# Fitting a nanobody to a DUF1858 helix

An aspartate juts from one helix of our target, and the first binding loop of a nanobody gathers around it with hydrogen bonds. The target is a DUF1858 domain-containing protein from Anaerolineae, and the binder is a 122-residue nanobody whose loops, CDR1, CDR2 and CDR3, all touch it.

Target sequence: MNMDPILRSNWTVSDVMSNYPETIPYFLKLKTSCAGCYLARFCTLEDVARVYELLLQDLLGDLDVVVRSSRK

Starting binder: QVQLQESGGGLVQAGGSLRLSCAASGTIGSINPMGWYRQAPGKERELVASILSIGLATYADSVKGRFTISRDNAKNTVYLQMNSLKPEDTAVYYCAVILVDYSPGPTRYEYWGQGTQVTVSS

The two are predicted to dock like this:
Amino acid sequence: MNMDPILRSNWTVSDVMSNYPETIPYFLKLKTSCAGCYLARFCTLEDVARVYELLLQDLLGDLDVVVRSSRK
Amino acid sequence: QVQLQESGGGLVQAGGSLRLSCAASGTIGSINPMGWYRQAPGKERELVASILSIGLATYADSVKGRFTISRDNAKNTVYLQMNSLKPEDTAVYYCAVILVDYSPGPTRYEYWGQGTQVTVSS
Repeated sequence: MNMDPILRSNWTVSDVMSNYPETIPYFLKLKTSCAGCYLARFCTLEDVARVYELLLQDLLGDLDVVVRSSRK
Repeated sequence: QVQLQESGGGLVQAGGSLRLSCAASGTIGSINPMGWYRQAPGKERELVASILSIGLATYADSVKGRFTISRDNAKNTVYLQMNSLKPEDTAVYYCAVILVDYSPGPTRYEYWGQGTQVTVSS
């Protein structure tokens, strides 16, 4: 059963955290794991994947799991 | 496509332990978020534990402190160590993987294993 993804890759970290506060611990984990783009409010999810050398697919999948498991 | 194979289920006395394994296969070139879910007869499937691609783990309140999720990335395998088992933990346990594919367009896929039975007798 396939469902539409909740998040879009061109959203900024600030937008994601503002709309889905449950994602804050996820981004904090990235910050403690890597130096780089401060998880700055201007970075898109695409930028985060690039800076932290993640596959965008994995990043979006992680956030999707975080958001869906917190809702309902 | 991704294929998931659960193992490690069985019958155990209350207070006992089991370790579930979920081996993922398929050429996806990534470390996907994976999770364990369970479904008891007549109940809805519920999340038990998940481990994200970056290693962050989450747990249902009912299993915190008793269950531990872990991952061996070299084997593309996720484990669920279940300690201090209770009769209420009796269920079919399913492994799942979430993929968000953004090419050609954003699509979310859920892949599920066949399930492994865990039975905890009092």

Every structure and outcome here comes from a computer prediction, and none is measured. Numbering runs sequentially along each chain, with no antibody scheme. That aspartate is target D58. Each variant is compared with the parent sequence, the best design up to that point.

## The CDR3 flank and the target's aspartates

Problem: Binder R108 forms a salt bridge with target D64 and touches P5 and R68, while binder Y109 rests on target N2. After R108K+Y109S, is binding predicted to be more or less avid?

Solution: Much less avid, it seems, and no reliable pose emerges. Lysine keeps the charge, so arginine's shape, the tyrosine ring or both may matter.

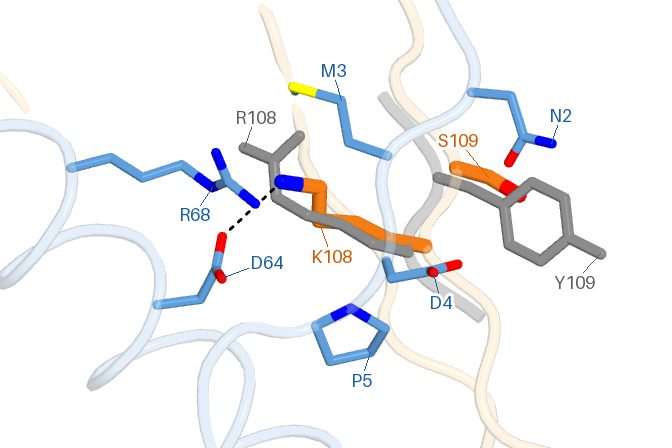
R108K+Y109S near target N2, P5, D64 and R68, with old side chains in gray, new ones in orange and target residues in blue. Each close-up shows one of several predicted models, with close polar atoms joined by dashes; the description keeps to bonds found in a majority of the models.

Problem: Binder S53 lies against target D58 and hydrogen-bonds to D62, and binder Y109 touches target N2. Is it correct that S53Y+Y109R outperforms the parent sequence in predicted binding?

Solution: Incorrect; it underperforms badly, with no trustworthy pose. A ring may be too bulky at 53, though the loss of Y109 could also be responsible.

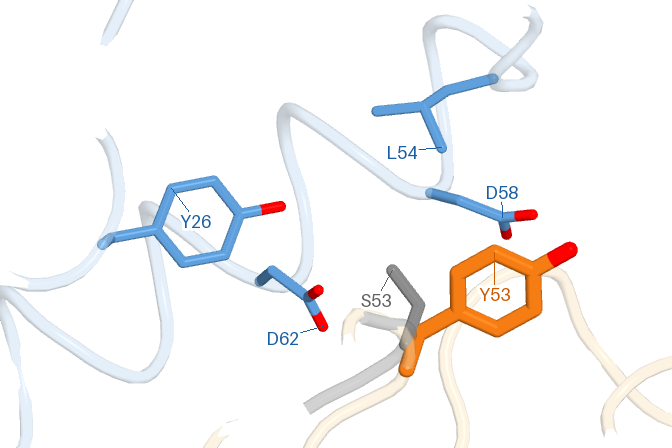
S53Y beside target Y26, D58 and D62.

Problem: Binder N32 hydrogen-bonds to target D58, and binder S50 only grazes target V65. True or false: N32R+S50T strengthens predicted binding.

Solution: False; it is essentially unchanged. R32 makes a salt bridge with D58 and T50 meets V65, but binder S30 and I31 lose their hydrogen bonds to D58. The gains and losses plausibly cancel.

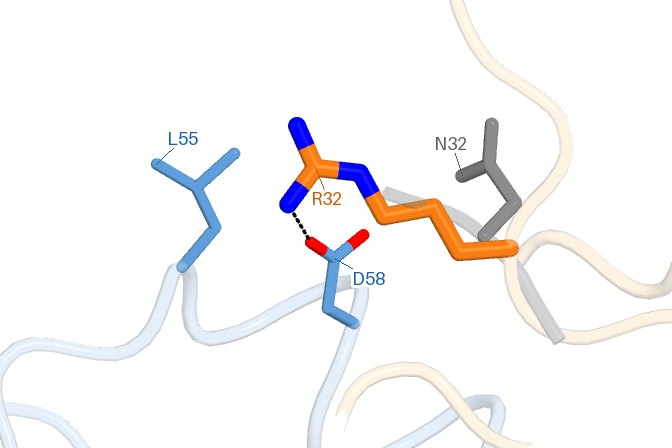
N32R beside target L55 and D58.

## Around target Y26 and V65

Problem: Binder L52 nestles against target Y26, D62 and V65, and its neighbor S53 bonds to D62. Does L52Y+S53T impair predicted binding?

Solution: Yes, and the pose becomes uncertain. Threonine is a modest change, so crowding by tyrosine at 52 is the likelier cause.

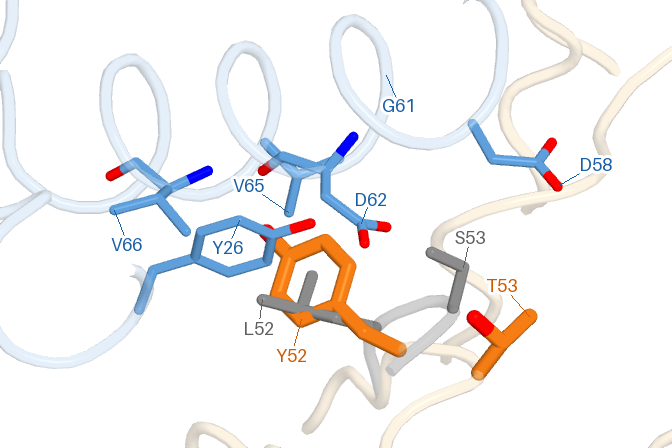
L52Y+S53T laid onto the earlier design's pose, with target Y26, D58, D62 and V65.

Problem: Binder L56 touches target Y26, and binder I98 touches target V65. Which bin does L56Y+I98L fall into: predicted stronger, weaker or no change?

Solution: Weaker. Without a dependable pose, there are no contacts to show which edit is at fault.

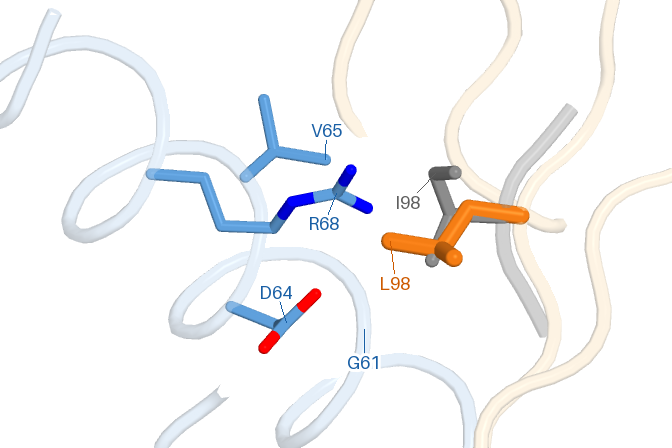
I98L near target G61, D64 and V65.

Problem: Binder L52 sits against target Y26, D62 and V65, and binder Y102 against target L56 and Q57. How does predicted affinity change with L52I+Y102F?

Solution: It falls sharply, and the model cannot place the binder with confidence. Isoleucine branches closer to the backbone than leucine and may fit poorly, although Y102F is also a suspect.

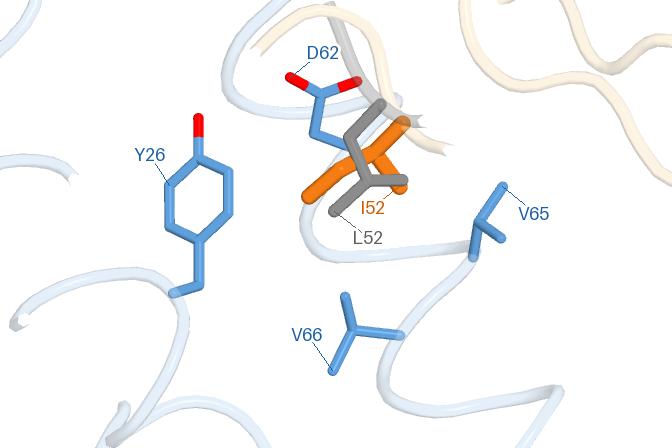
L52I among target Y26, D62, V65 and V66.

## Along the helix from Q57 to V65

Problem: Binder L99 just brushes target Q57, while binder Y102 leans on target L56 and Q57. After L99M+Y102F, is modelled binding more or less avid?

Solution: Apparently neither. M99 makes no lasting contact, F102 also reaches target L60, and binder V100 loses target G61. Phenylalanine seems tolerated, which points to L52I as the previous variant's problem.

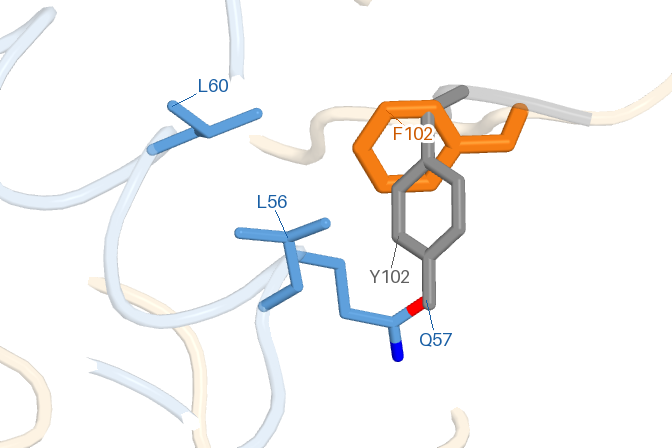
Y102F against target L56, Q57 and L60.

Problem: Binder P33 covers target G61, D62 and V65, and binder S53 touches D58 and bonds to D62. Is it correct that P33L+S53I is predicted to outperform the parent sequence?

Solution: Correct, by a wide margin, and it becomes the parent sequence. The pose shifts: L33 touches only V65, and I53 lies against D58 and D62, keeping the backbone bond to D62. Binder N32 now meets G61 and bonds to D62 and the D58 backbone, while binder I31, I98 and V100 give up contacts. This reseating may explain the gain, but neither edit can claim it alone.

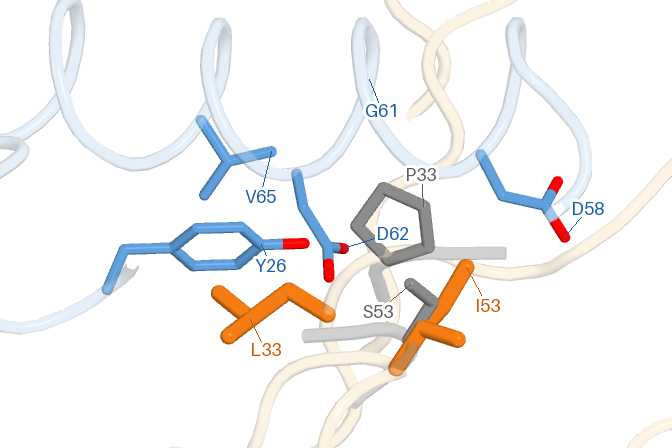
P33L+S53I with target D58, G61, D62 and V65.

Problem: Binder Y102 now lies across target L60, G61 and D64, and binder S103 skims target Q57. True or false: Y102K+S103L strengthens predicted binding.

Solution: False; it gets weaker. K102 touches only Q57, and L103 finds no steady partner. A flexible lysine probably cannot cover the helix as a flat ring does.

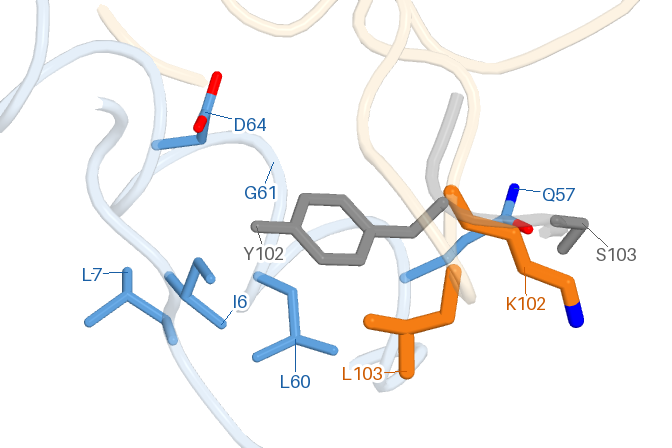
Y102K+S103L near target Q57, L60, G61 and D64.

## The target's N-terminus and the neighboring helix

Problem: Binder G29 has no regular partner, and binder P106 rests on target P5. Does G29S+P106V impair predicted binding?

Solution: No, it improves it, and both edits join the parent sequence. S29 stays out of contact, while V106 touches target M3 and P5 and pairs backbone to backbone with M3. Binder R108 also no longer sits near the like charge of target R68. Valine has the backbone NH that proline lacks, a plausible source of the gain, though S29 may help indirectly.

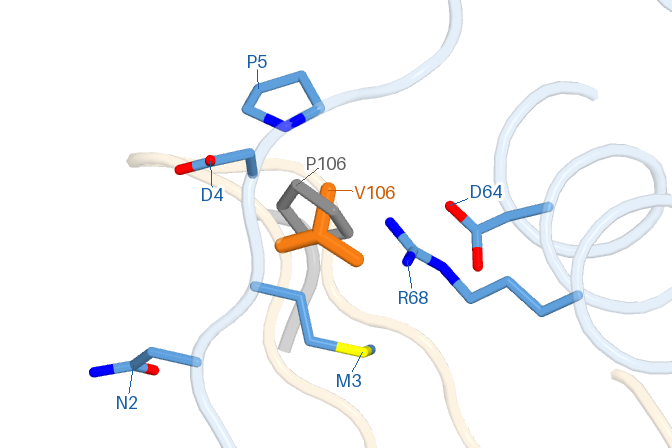
P106V alongside target M3, D4 and P5.

Problem: Binder I53 lies against target D58 and D62, while binder R108 now touches target M3 and bonds to M1 through the backbone. Is I53L+R108L predicted stronger, weaker or no change?

Solution: Much weaker. L53 keeps its backbone bond to D62 but stops packing there, and L108 touches M3 and R68 but loses the M1 bond. Despite new contacts elsewhere, both ends of the interface may be loosened.

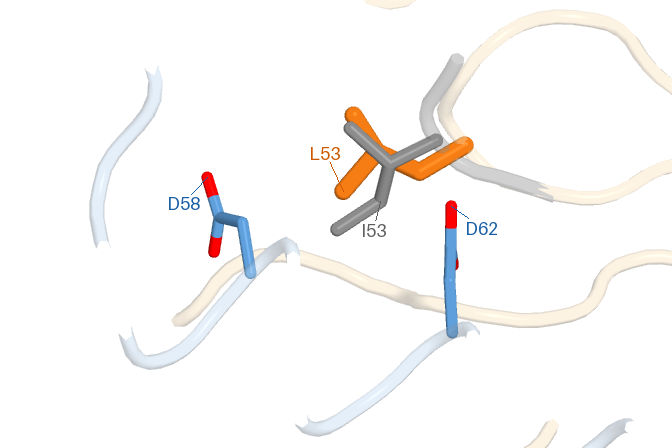
I53L beside target D58 and D62.

Problem: Binder V100 touches target G61 and D64. Binder Y102 covers target L60 and D64 and bonds to Q57 and D64. What happens to predicted affinity with V100H+Y102D?

Solution: It falls. H100 bonds to D64, but D102 hardly reaches Q57, and binder V106 and R108 lose their packing on target M3. Trading a ring for a negative charge near this acidic helix is probably unfavorable.

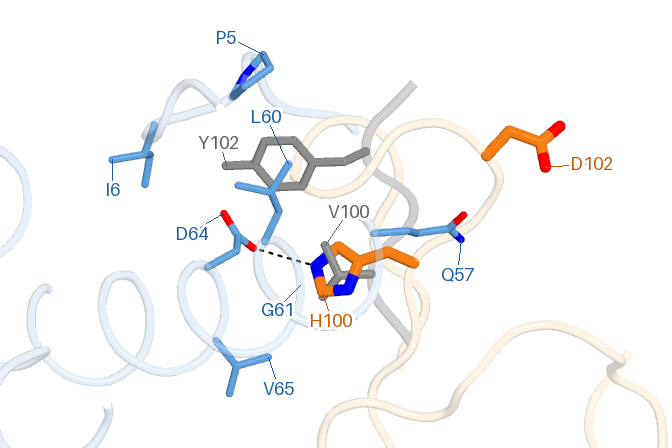
V100H+Y102D near target Q57, L60, G61 and D64.

Problem: Binder I53 contacts target D58 and D62, and binder R108 holds target M1 and M3. After I53R+R108Y, is binding expected to be more or less avid?

Solution: Less avid, it seems. R53 forms salt bridges with the aspartates and Y108 bonds to target D64 and V65, yet the M1 bond goes, as does some packing by binder N32, L52 and I54. Complementary charge may not make up for a disturbed fit.

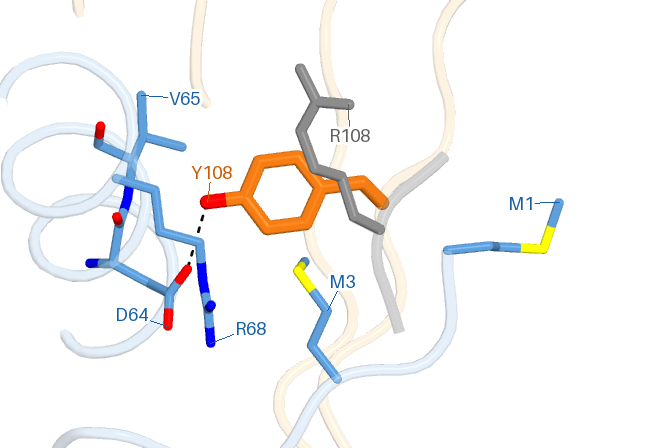
R108Y among target M1, M3, D64, V65 and R68.

Problem: Binder G55 is only faintly in touch with target K29, and binder V106 lies along target M3 and P5. Is it correct that G55D+V106M outperforms the parent sequence in the predictions?

Solution: Incorrect; it is on par. D55 forms no salt bridge with K29. M106 keeps the M3 backbone bond and reaches target R68, while binder I54 loses a backbone bond to target D62. Position 106 may depend more on its backbone than on the exact side chain.

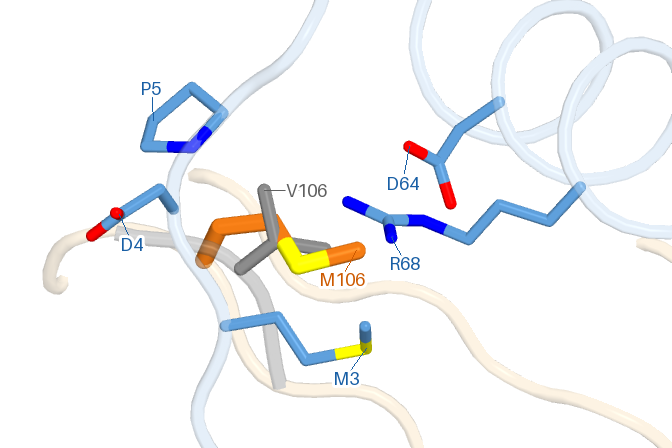
V106M near target M3, P5 and R68.

Problem: Binder Y102 engages target Q57, L60 and D64, and binder R108 engages target M1 and M3. True or false: Y102L+R108S strengthens predicted binding.

Solution: False; it gets far weaker. L102 touches Q57 and L60 without hydrogen bonds. S108 keeps the M1 bond, but neither it nor binder V106 packs against M3. The smaller side chains probably leave too much surface uncovered.

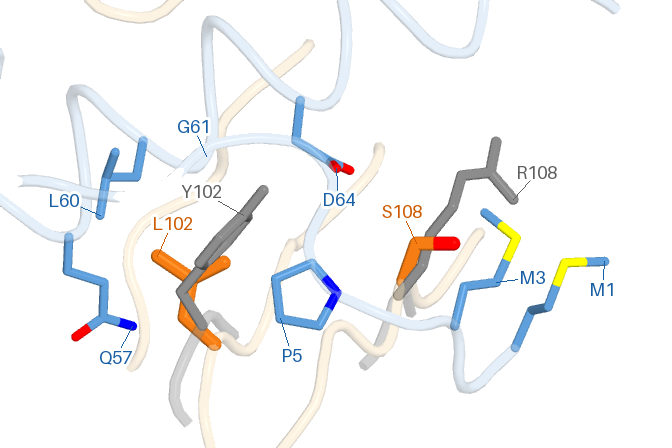
Y102L+R108S with target M1, M3, Q57, L60 and D64.

## The interface from edge to center

Problem: Binder S30 hydrogen-bonds to target D58, and binder R108 sits against target M1 and M3. Does S30Q+R108V impair predicted binding?

Solution: Yes, severely. Q30 touches D58 without bonding to it, while V108 keeps arginine's contacts. The lost bond may matter, as may the lost positive charge, but the contacts hardly explain so large a drop.

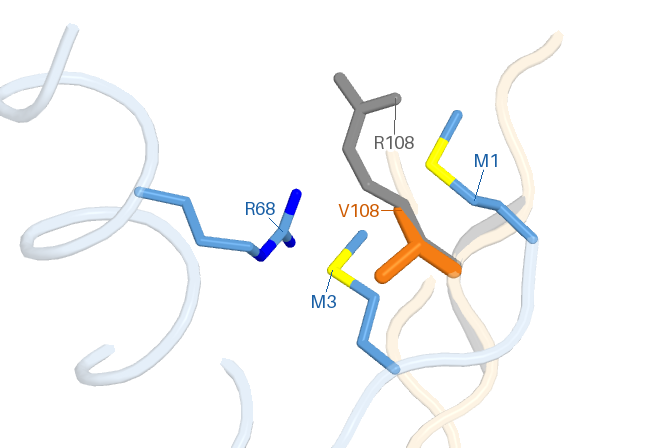
R108V near target M1, M3 and R68.

Problem: Binder I53 rests on target D58 and D62, and binder L56 on target Y26 and K29. Is I53T+L56Y predicted stronger, weaker or no change?

Solution: Stronger, and it becomes the parent sequence. T53 keeps isoleucine's contacts and adds a side-chain hydrogen bond to D62, although binder I54 loses its backbone bond there. Y56 extends to target P25, and binder Y102 gains target L7. A branched, polar side chain and a broader ring both seem to suit their surroundings. Each appeared earlier in a losing pair, so the partner edits or the earlier pose may have masked their value.

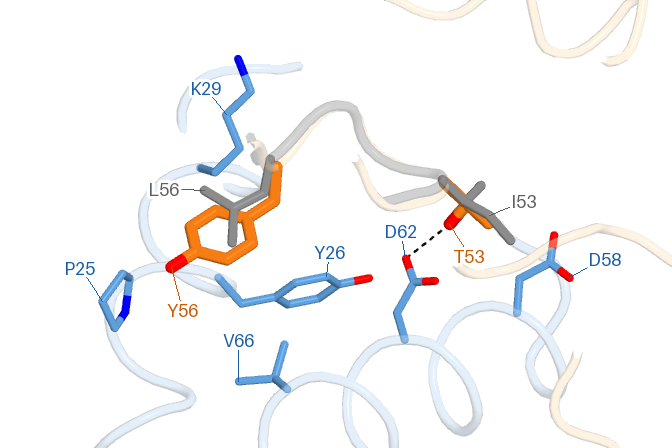
I53T+L56Y with target P25, Y26, K29, D58 and D62.

## What this target wants

The best design carries G29S+P33L+S53T+L56Y+P106V. It has a confidently modelled interface and is predicted to bind far better than the start.

Final binder: QVQLQESGGGLVQAGGSLRLSCAASGTISSINLMGWYRQAPGKERELVASILTIGYATYADSVKGRFTISRDNAKNTVYLQMNSLKPEDTAVYYCAVILVDYSPGVTRYEYWGQGTQVTVSS

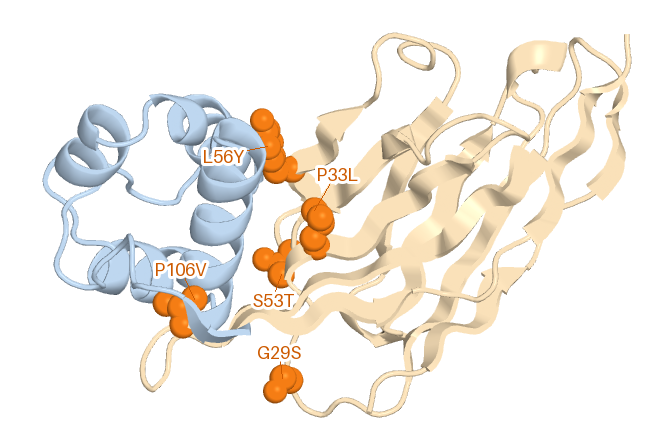
The final complex, with the target in pale blue, the binder in pale orange and side chains that differ from the start as orange spheres.

Because the edits came in pairs, preferences at single positions are inferences. Around target D58 and D62, the predictions favor compact hydrogen-bonding side chains: binder S30, N32 and T53. Isoleucine also serves at 53, whereas variants with tyrosine, leucine or arginine there lose ground.

On the surface formed by target P25, Y26, K29, L30 and V65, they favor hydrophobic cover from binder L33, L52, I54 and Y56, with leucine's particular shape at 52. In CDR3, they favor V100, an aromatic ring at 102 over target L60, and valine or methionine at 106, whose backbone can pair with target M3.

They argue against replacing binder R108, since every variant that does so fares worse, and against putting a charge at 102. Extra salt bridges to the target's aspartates bring no predicted gain in these variants, where they come at the cost of existing contacts.